# Side-chain substitutions in a minibinder against a Leptospira thioesterase

The target was a thioesterase from Leptospira.

Target sequence: MTEKFDVLSIPFNVHIQLSRPKQGEDALLVMEDKPIYKNHVGSGHAAALFALAEGSGGEYLLSRVASLPFEIIPVVRKSEVKYKKPAQGRVVSKGVIDEEEWSTFMAQLEKKGRAGLTVGVELFDETQSNVASFSFDWFIAKK

Starting binder sequence: MSKKDKKVEAEIVAYYNPKKKVFVMALFLSSGKATHENKVEVPAKNPKDFEKYLPDILSVFKIAIDKFIASQ

The two are predicted to dock like this:
Amino acid sequence: MTEKFDVLSIPFNVHIQLSRPKQGEDALLVMEDKPIYKNHVGSGHAAALFALAEGSGGEYLLSRVASLPFEIIPVVRKSEVKYKKPAQGRVVSKGVIDEEEWSTFMAQLEKKGRAGLTVGVELFDETQSNVASFSFDWFIAKK
Amino acid sequence: MSKKDKKVEAEIVAYYNPKKKVFVMALFLSSGKATHENKVEVPAKNPKDFEKYLPDILSVFKIAIDKFIASQ
Repeated sequence: MTEKFDVLSIPFNVHIQLSRPKQGEDALLVMEDKPIYKNHVGSGHAAALFALAEGSGGEYLLSRVASLPFEIIPVVRKSEVKYKKPAQGRVVSKGVIDEEEWSTFMAQLEKKGRAGLTVGVELFDETQSNVASFSFDWFIAKK
Repeated sequence: MSKKDKKVEAEIVAYYNPKKKVFVMALFLSSGKATHENKVEVPAKNPKDFEKYLPDILSVFKIAIDKFIASQ
């Protein structure tokens, strides 16, 4: 039941201190290098990386649908993550939507008032390594 | 007084894929018609390597469960 909200104002995201990228930086959201994000072996904690990715996916989807002439109810039905490498330091996120899937999604949403869409998020640490890949299966319905 | 508590069900499955050298854990949540699935893969050269990832994965699942319950 959300349509327009600032992803970074959600209480959980405030608690974990997600932030916006620097001006001009090619990123959706940022997790700064802080001790609170470290796991028991000193690398980025999987739960913190997950929160960064989920917030980023929401940010990306909402920006893509911001011009719709109707209100929507979005929900995540499935999340999948592949943690590839230990994350070091500052982590940034980039969004991925398959444009053919986007076109099908828009057509279905208009025709039936509801549609599904997969939003991908890739995380890169300060060594510029791709440390994790996420997919979020969103279900969107007209309000 | 009757407060109707929704039944929240959580199922966790875990397995090792020896071909891909990954450990997989998946969380399946349901409450009435609402569902949520969270699948996690981590690299693991052998099955016993999952122990070093287990606290992280369980943290991801706990947060997912808490959010799901709060949304009900």

All structures and effects on binding were computed, not measured.

1. Tryptophan in place of the binder's Val42 was best regarded as neutral for predicted binding. At the end of the binder's third strand, valine had rested against target Tyr83. The larger ring kept that contact and reached target Ala46, but the added surface brought no evident benefit. The starting design remained the running best.

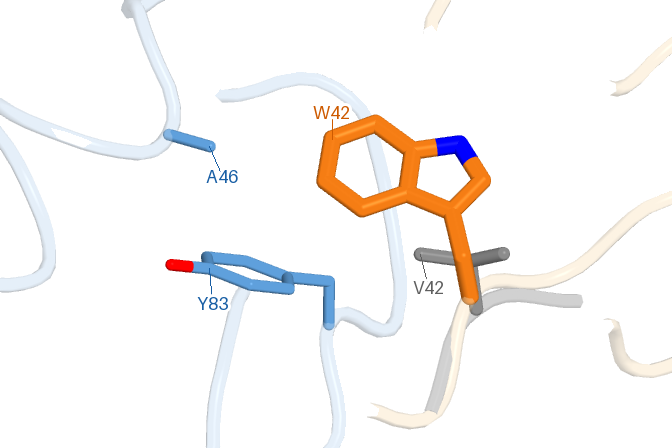
Tryptophan in place of Val42 near target Ala46 and Tyr83, with the old side chain gray, the new one orange and target residues blue. Throughout, dashed lines are the polar contacts of just the one model drawn; the text goes by what most predictions agree on, which may be fewer bonds.

2. Incorporating asparagine in place of Lys39 and valine in place of Glu41 left predicted affinity about the same. Both binder positions kept their backbone hydrogen bonds to the target strand, at Ser79, Val81 and Tyr83. Such pairing uses main-chain atoms, which probably explained the tolerance. A like-charge approach to target Glu80 disappeared, but so did contacts with target His40. Neither substitution was kept.

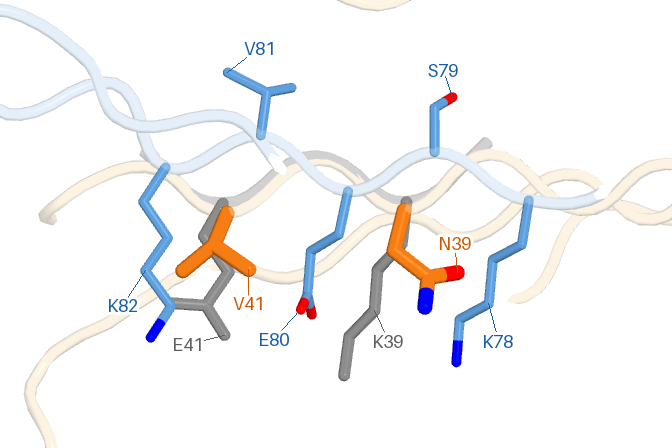
Asparagine in place of Lys39 and valine in place of Glu41, beside target Lys78 through Lys82.

3. With aspartate in place of Ser59, the binder's modelled hold on the target was tighter. Serine, on the binder's helix, had only grazed target His45 and Ala47. Aspartate lay against His45 and hydrogen-bonded to it, suggesting that the longer side chain had reached an available polar partner. This design became the running best.

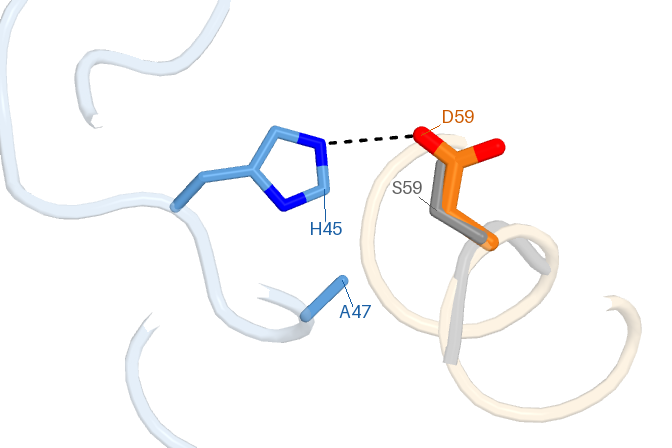
Aspartate in place of Ser59, with target His45 and Ala47.

4. The substitution of tyrosine in place of Glu41 was neutral with respect to predicted affinity. Tyrosine replaced the like-charge approach to target Glu80 with a hydrogen bond and preserved the strand pairing. Lost contacts between binder Val42 and target Tyr83, and between binder His36 and target Arg77, may have offset this. Glutamate stayed.

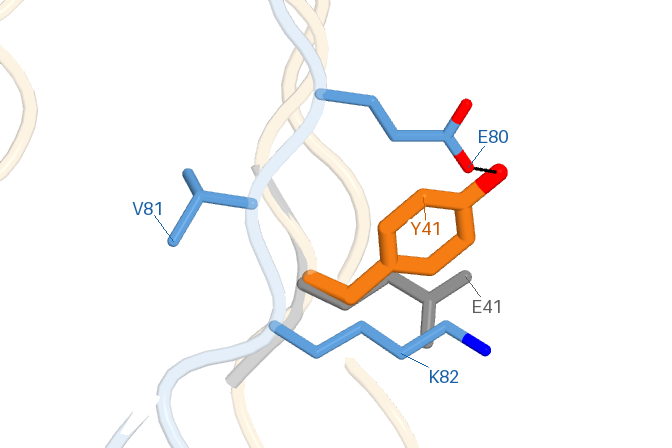
Tyrosine in place of Glu41, with target Glu80, Val81 and Lys82.

5. Applied to the running best, tyrosine in place of Glu37 was predicted to be neutral for binding. This strand position gave up its salt bridge to target Lys78, but still touched that lysine and paired with the backbone of target Arg77 and Ser79. The salt bridge therefore seemed dispensable. Tyrosine was not retained.

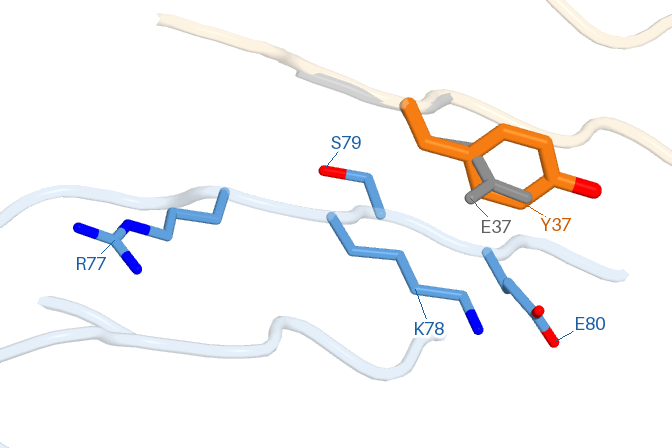
Tyrosine in place of Glu37, beside target Arg77 through Glu80.

6. Phenylalanine in place of Val42, together with tyrosine in place of Asp56, amounted to a predicted downgrade. Phenylalanine touched target Tyr83 as valine had. On the binder's helix, Asp56 had hydrogen-bonded to target Asn39 and the backbone of Ala46, while touching His45. Tyrosine exchanged those bonds for one to target His40. Losing the aspartate's network was a plausible cause, although neither substitution was tested alone. Both were dropped.

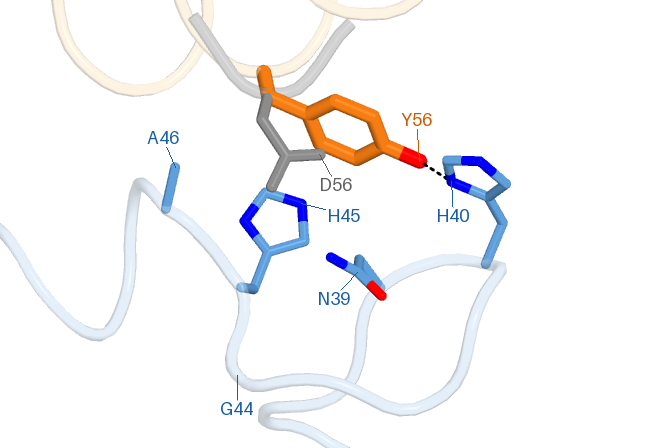
Tyrosine in place of Asp56, with target Asn39, His40, Gly44, His45 and Ala46.

7. Incorporating glutamate in place of Lys39 reduced predicted affinity. The binder's lysine had lain against target Glu80, so repulsion between neighboring carboxylates was a reasonable suspicion, consistent with the earlier tolerance of uncharged asparagine. The new complex could not be modelled reliably, however, and its contacts remained unknown. Lysine stayed.

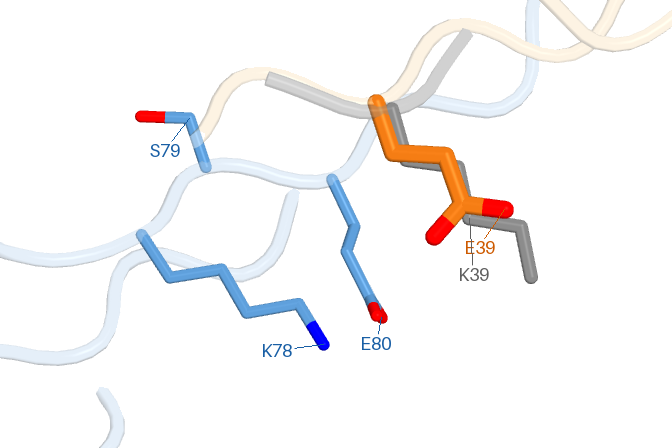
Glutamate in place of Lys39, with target Lys78, Ser79 and Glu80.

8. With glutamate in place of His36 and tryptophan in place of Glu37, the predicted hold was far looser. The original binder residues had secured one end of the paired strand, histidine bonding to the backbone of target Val76 and Arg77, and glutamate bridging to Lys78. No dependable arrangement emerged for the variant, and the loss could not be assigned to either substitution. Both were discarded.

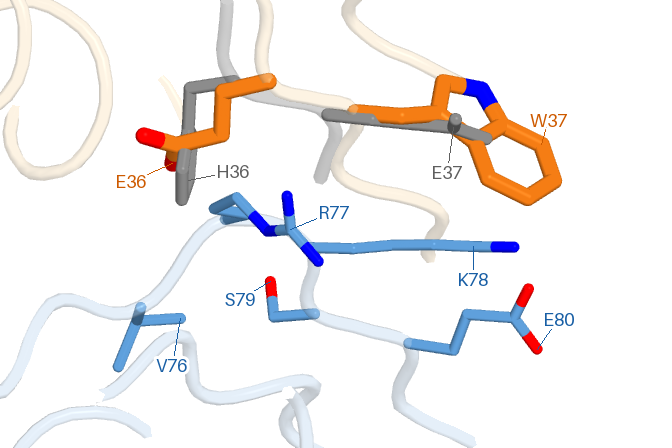
Glutamate in place of His36 and tryptophan in place of Glu37, beside target Val76 through Glu80.

9. The substitution of arginine in place of Glu41 lowered computed affinity. Arginine formed a salt bridge with target Glu80 and kept the backbone pairing, so the contacts did not readily explain the decline. It also lay against target Lys82, where another positive charge may have been unwelcome. The running best was unchanged.

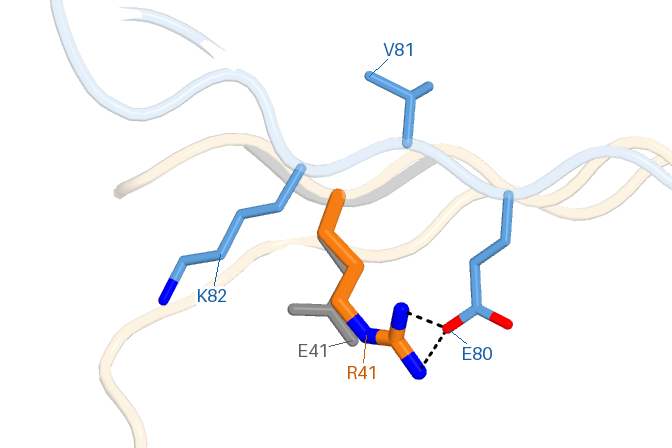
Arginine in place of Glu41, with target Glu80, Val81 and Lys82.

10. Applied together, tyrosine in place of His36 and serine in place of Glu37 were predicted to benefit binding. Histidine had contacted target Val76 and Arg77. Tyrosine gave up the hydrogen bonds to their backbone but stretched along Val76 through Ser79, bonding to Ser79. Serine preserved the strand pairing without the salt bridge to target Lys78. The ring's broader coverage may have helped, but the contributions were not separated. Both substitutions entered the running best.

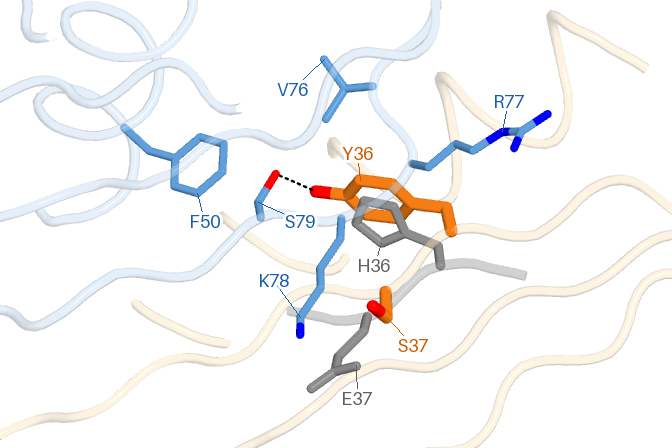
Tyrosine in place of His36 and serine in place of Glu37, with target Phe50 and Val76 through Ser79.

11. Asparagine in place of Lys67 was a downgrade to predicted binding. From the binder's helix, lysine had formed a salt bridge with target Glu54. Shorter and uncharged, asparagine made no lasting contact with the target, which suggested that this ion pair mattered. Lysine was retained.

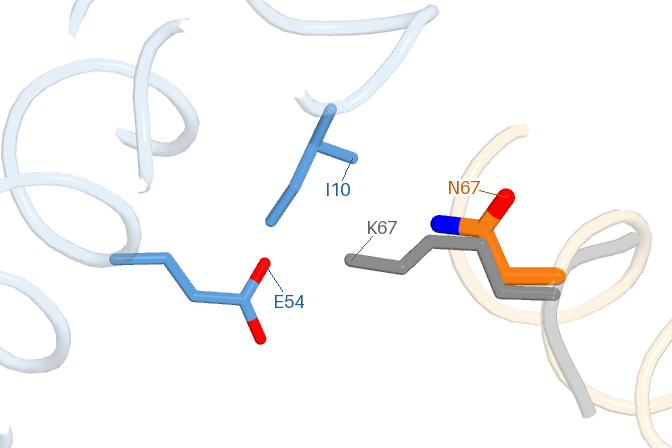
Asparagine in place of Lys67, with target Ile10 and Glu54.

12. Incorporating aspartate in place of Ile63 weakened predicted binding. This helix residue had touched target Ile10 in the running best and Phe12 in the starting design, whereas aspartate merely brushed target Ala47. A strongly hydrated carboxylate was probably ill suited to these nonpolar surroundings. Isoleucine stayed.

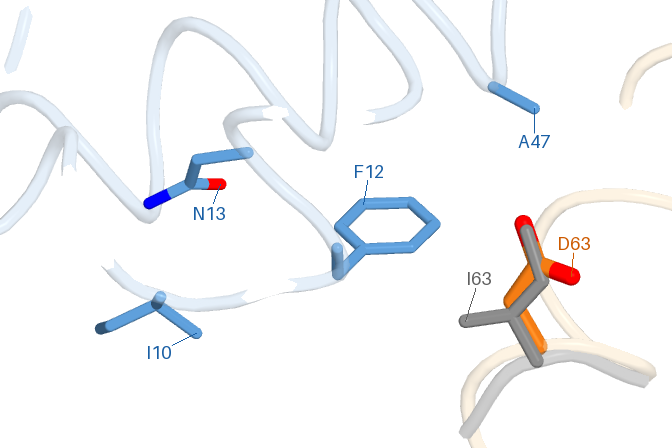
Aspartate in place of Ile63, with target Ile10, Phe12, Asn13 and Ala47.

13. With leucine in place of Asn38, the modelled hold became tighter. Both side chains reached from the binder's strand to target Phe50 and Ser79, so the difference appeared to lie in chemistry. Leucine could cover the phenyl ring without the cost of stripping water from an amide. It joined the running best.

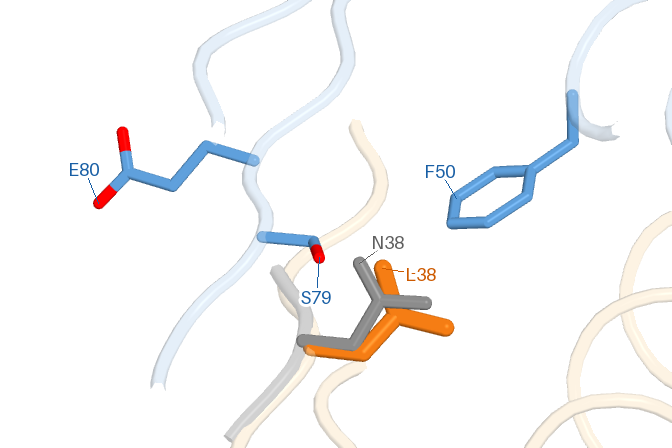
Leucine in place of Asn38, with target Phe50, Ser79 and Glu80.

14. The paired substitution of tyrosine in place of Lys39 and glutamate in place of Asp59 was neutral for predicted affinity. Tyrosine added contact with target Lys78. Glutamate touched target His45 and Ala47 but lacked the hydrogen bond to His45, and binder Asp56 lost its contacts with His45 and Ala46. Gains and losses may have cancelled, and neither substitution was kept.

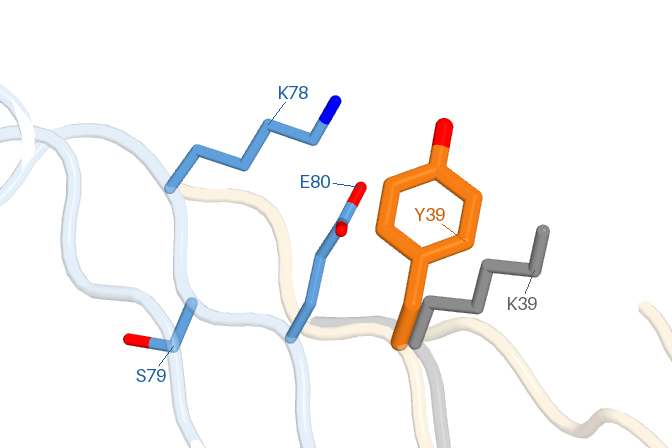
Tyrosine in place of Lys39, with target Lys78, Ser79 and Glu80.

15. Applied to this binder, leucine in place of Ile63 was predicted to make little difference. Both isomers rested against target Phe12. Set beside the aspartate result, this suggested that nonpolar character mattered more here than exact branching. Isoleucine remained.

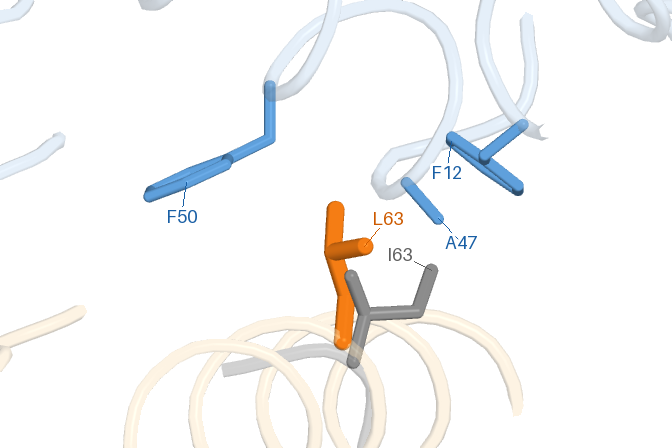
Leucine in place of Ile63, with target Phe12, Ala47 and Phe50.

16. Arginine in place of Leu38, combined with isoleucine in place of Val60, was a predicted downgrade. Arginine still touched target Phe50, and added a salt bridge to Glu54 and a hydrogen bond to Ser79. Isoleucine kept valine's contacts with target Ala46, Ala47 and Phe50 and reached Tyr83. However, binder Asp56 and Asp59 lost their hydrogen bonds to target Asn39 and His45, respectively. Charge beside Phe50 or crowding under the helix could have been responsible, and the pair was discarded.

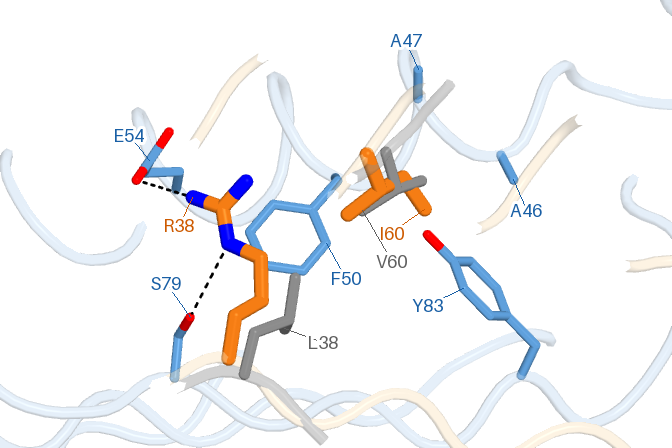
Arginine in place of Leu38 and isoleucine in place of Val60, with target Ala46, Ala47, Phe50, Glu54, Ser79 and Tyr83.

17. Incorporating aspartate in place of Glu41 and isoleucine in place of Pro55 reduced predicted affinity. Aspartate preserved the strand pairing and the contact with target Lys82, though binder Lys39 no longer touched target Glu80. On the helix, isoleucine lost proline's contact with target His40. Either substitution might have contributed, and neither was carried forward.

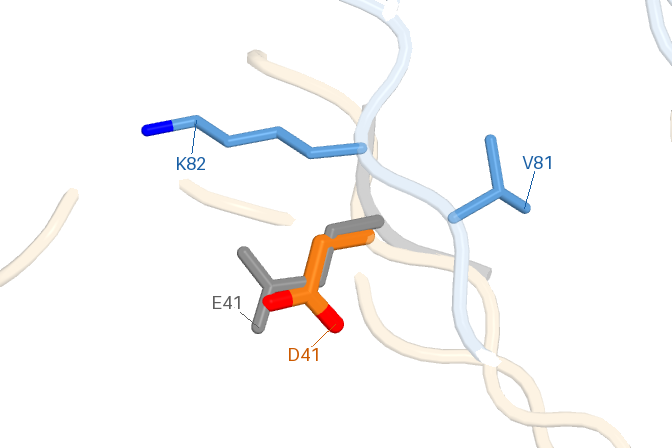
Aspartate in place of Glu41, with target Val81 and Lys82.

18. With tryptophan in place of Tyr36, the predicted hold was far looser. The binder's new ring still spanned target Val76 through Ser79, hydrogen-bonded to Ser79 and even reached Phe50. These contacts did not account for so large a loss, although the bulkier ring may have fitted awkwardly. Tyrosine stayed.

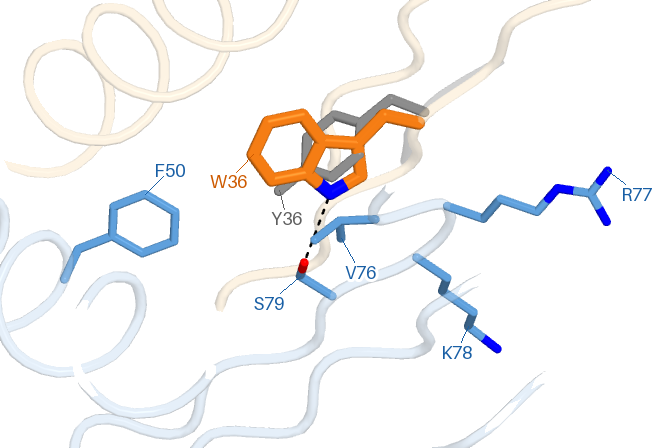
Tryptophan in place of Tyr36, with target Phe50 and Val76 through Ser79.

The best design overall was design 13, which carried Tyr36, Ser37, Leu38 and Asp59. Its interface was modelled with confidence, and its predicted binding was far better than that of the starting design.

Final binder sequence: MSKKDKKVEAEIVAYYNPKKKVFVMALFLSSGKATYSLKVEVPAKNPKDFEKYLPDILDVFKIAIDKFIASQ

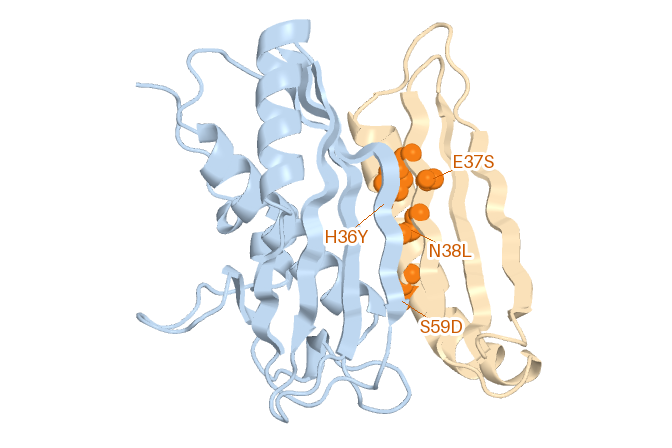
The final complex, with the target pale blue, the binder pale orange and the side chains that differ from the start as orange spheres.

The predictions favored a binder strand whose backbone paired with target Arg77 through Tyr83, through binder positions 37, 39 and 41. These positions accepted several uncharged side chains, but glutamate at 39 and arginine at 41 were disfavored. Binder Val40 and Val42 covered target Tyr83, and enlarging position 42 brought no gain. Tyrosine at 36, accompanied by serine at 37, suited the strand's other end, where tryptophan at 36 was strongly disfavored.

The nonpolar patch around target Phe50, Ala46, Ala47 and Phe12 was best served by moderate aliphatic side chains: leucine at binder position 38, valine at 60, and isoleucine or leucine at 63. Designs that put charge at 38 or 63 fared worse. Around this patch, the predictions favored binder Asp56 and Asp59 bonding to the target loop bearing Asn39 and His45, and Lys67 pairing with target Glu54. Extra bulk or an additional salt bridge was not in itself enough to improve predicted binding.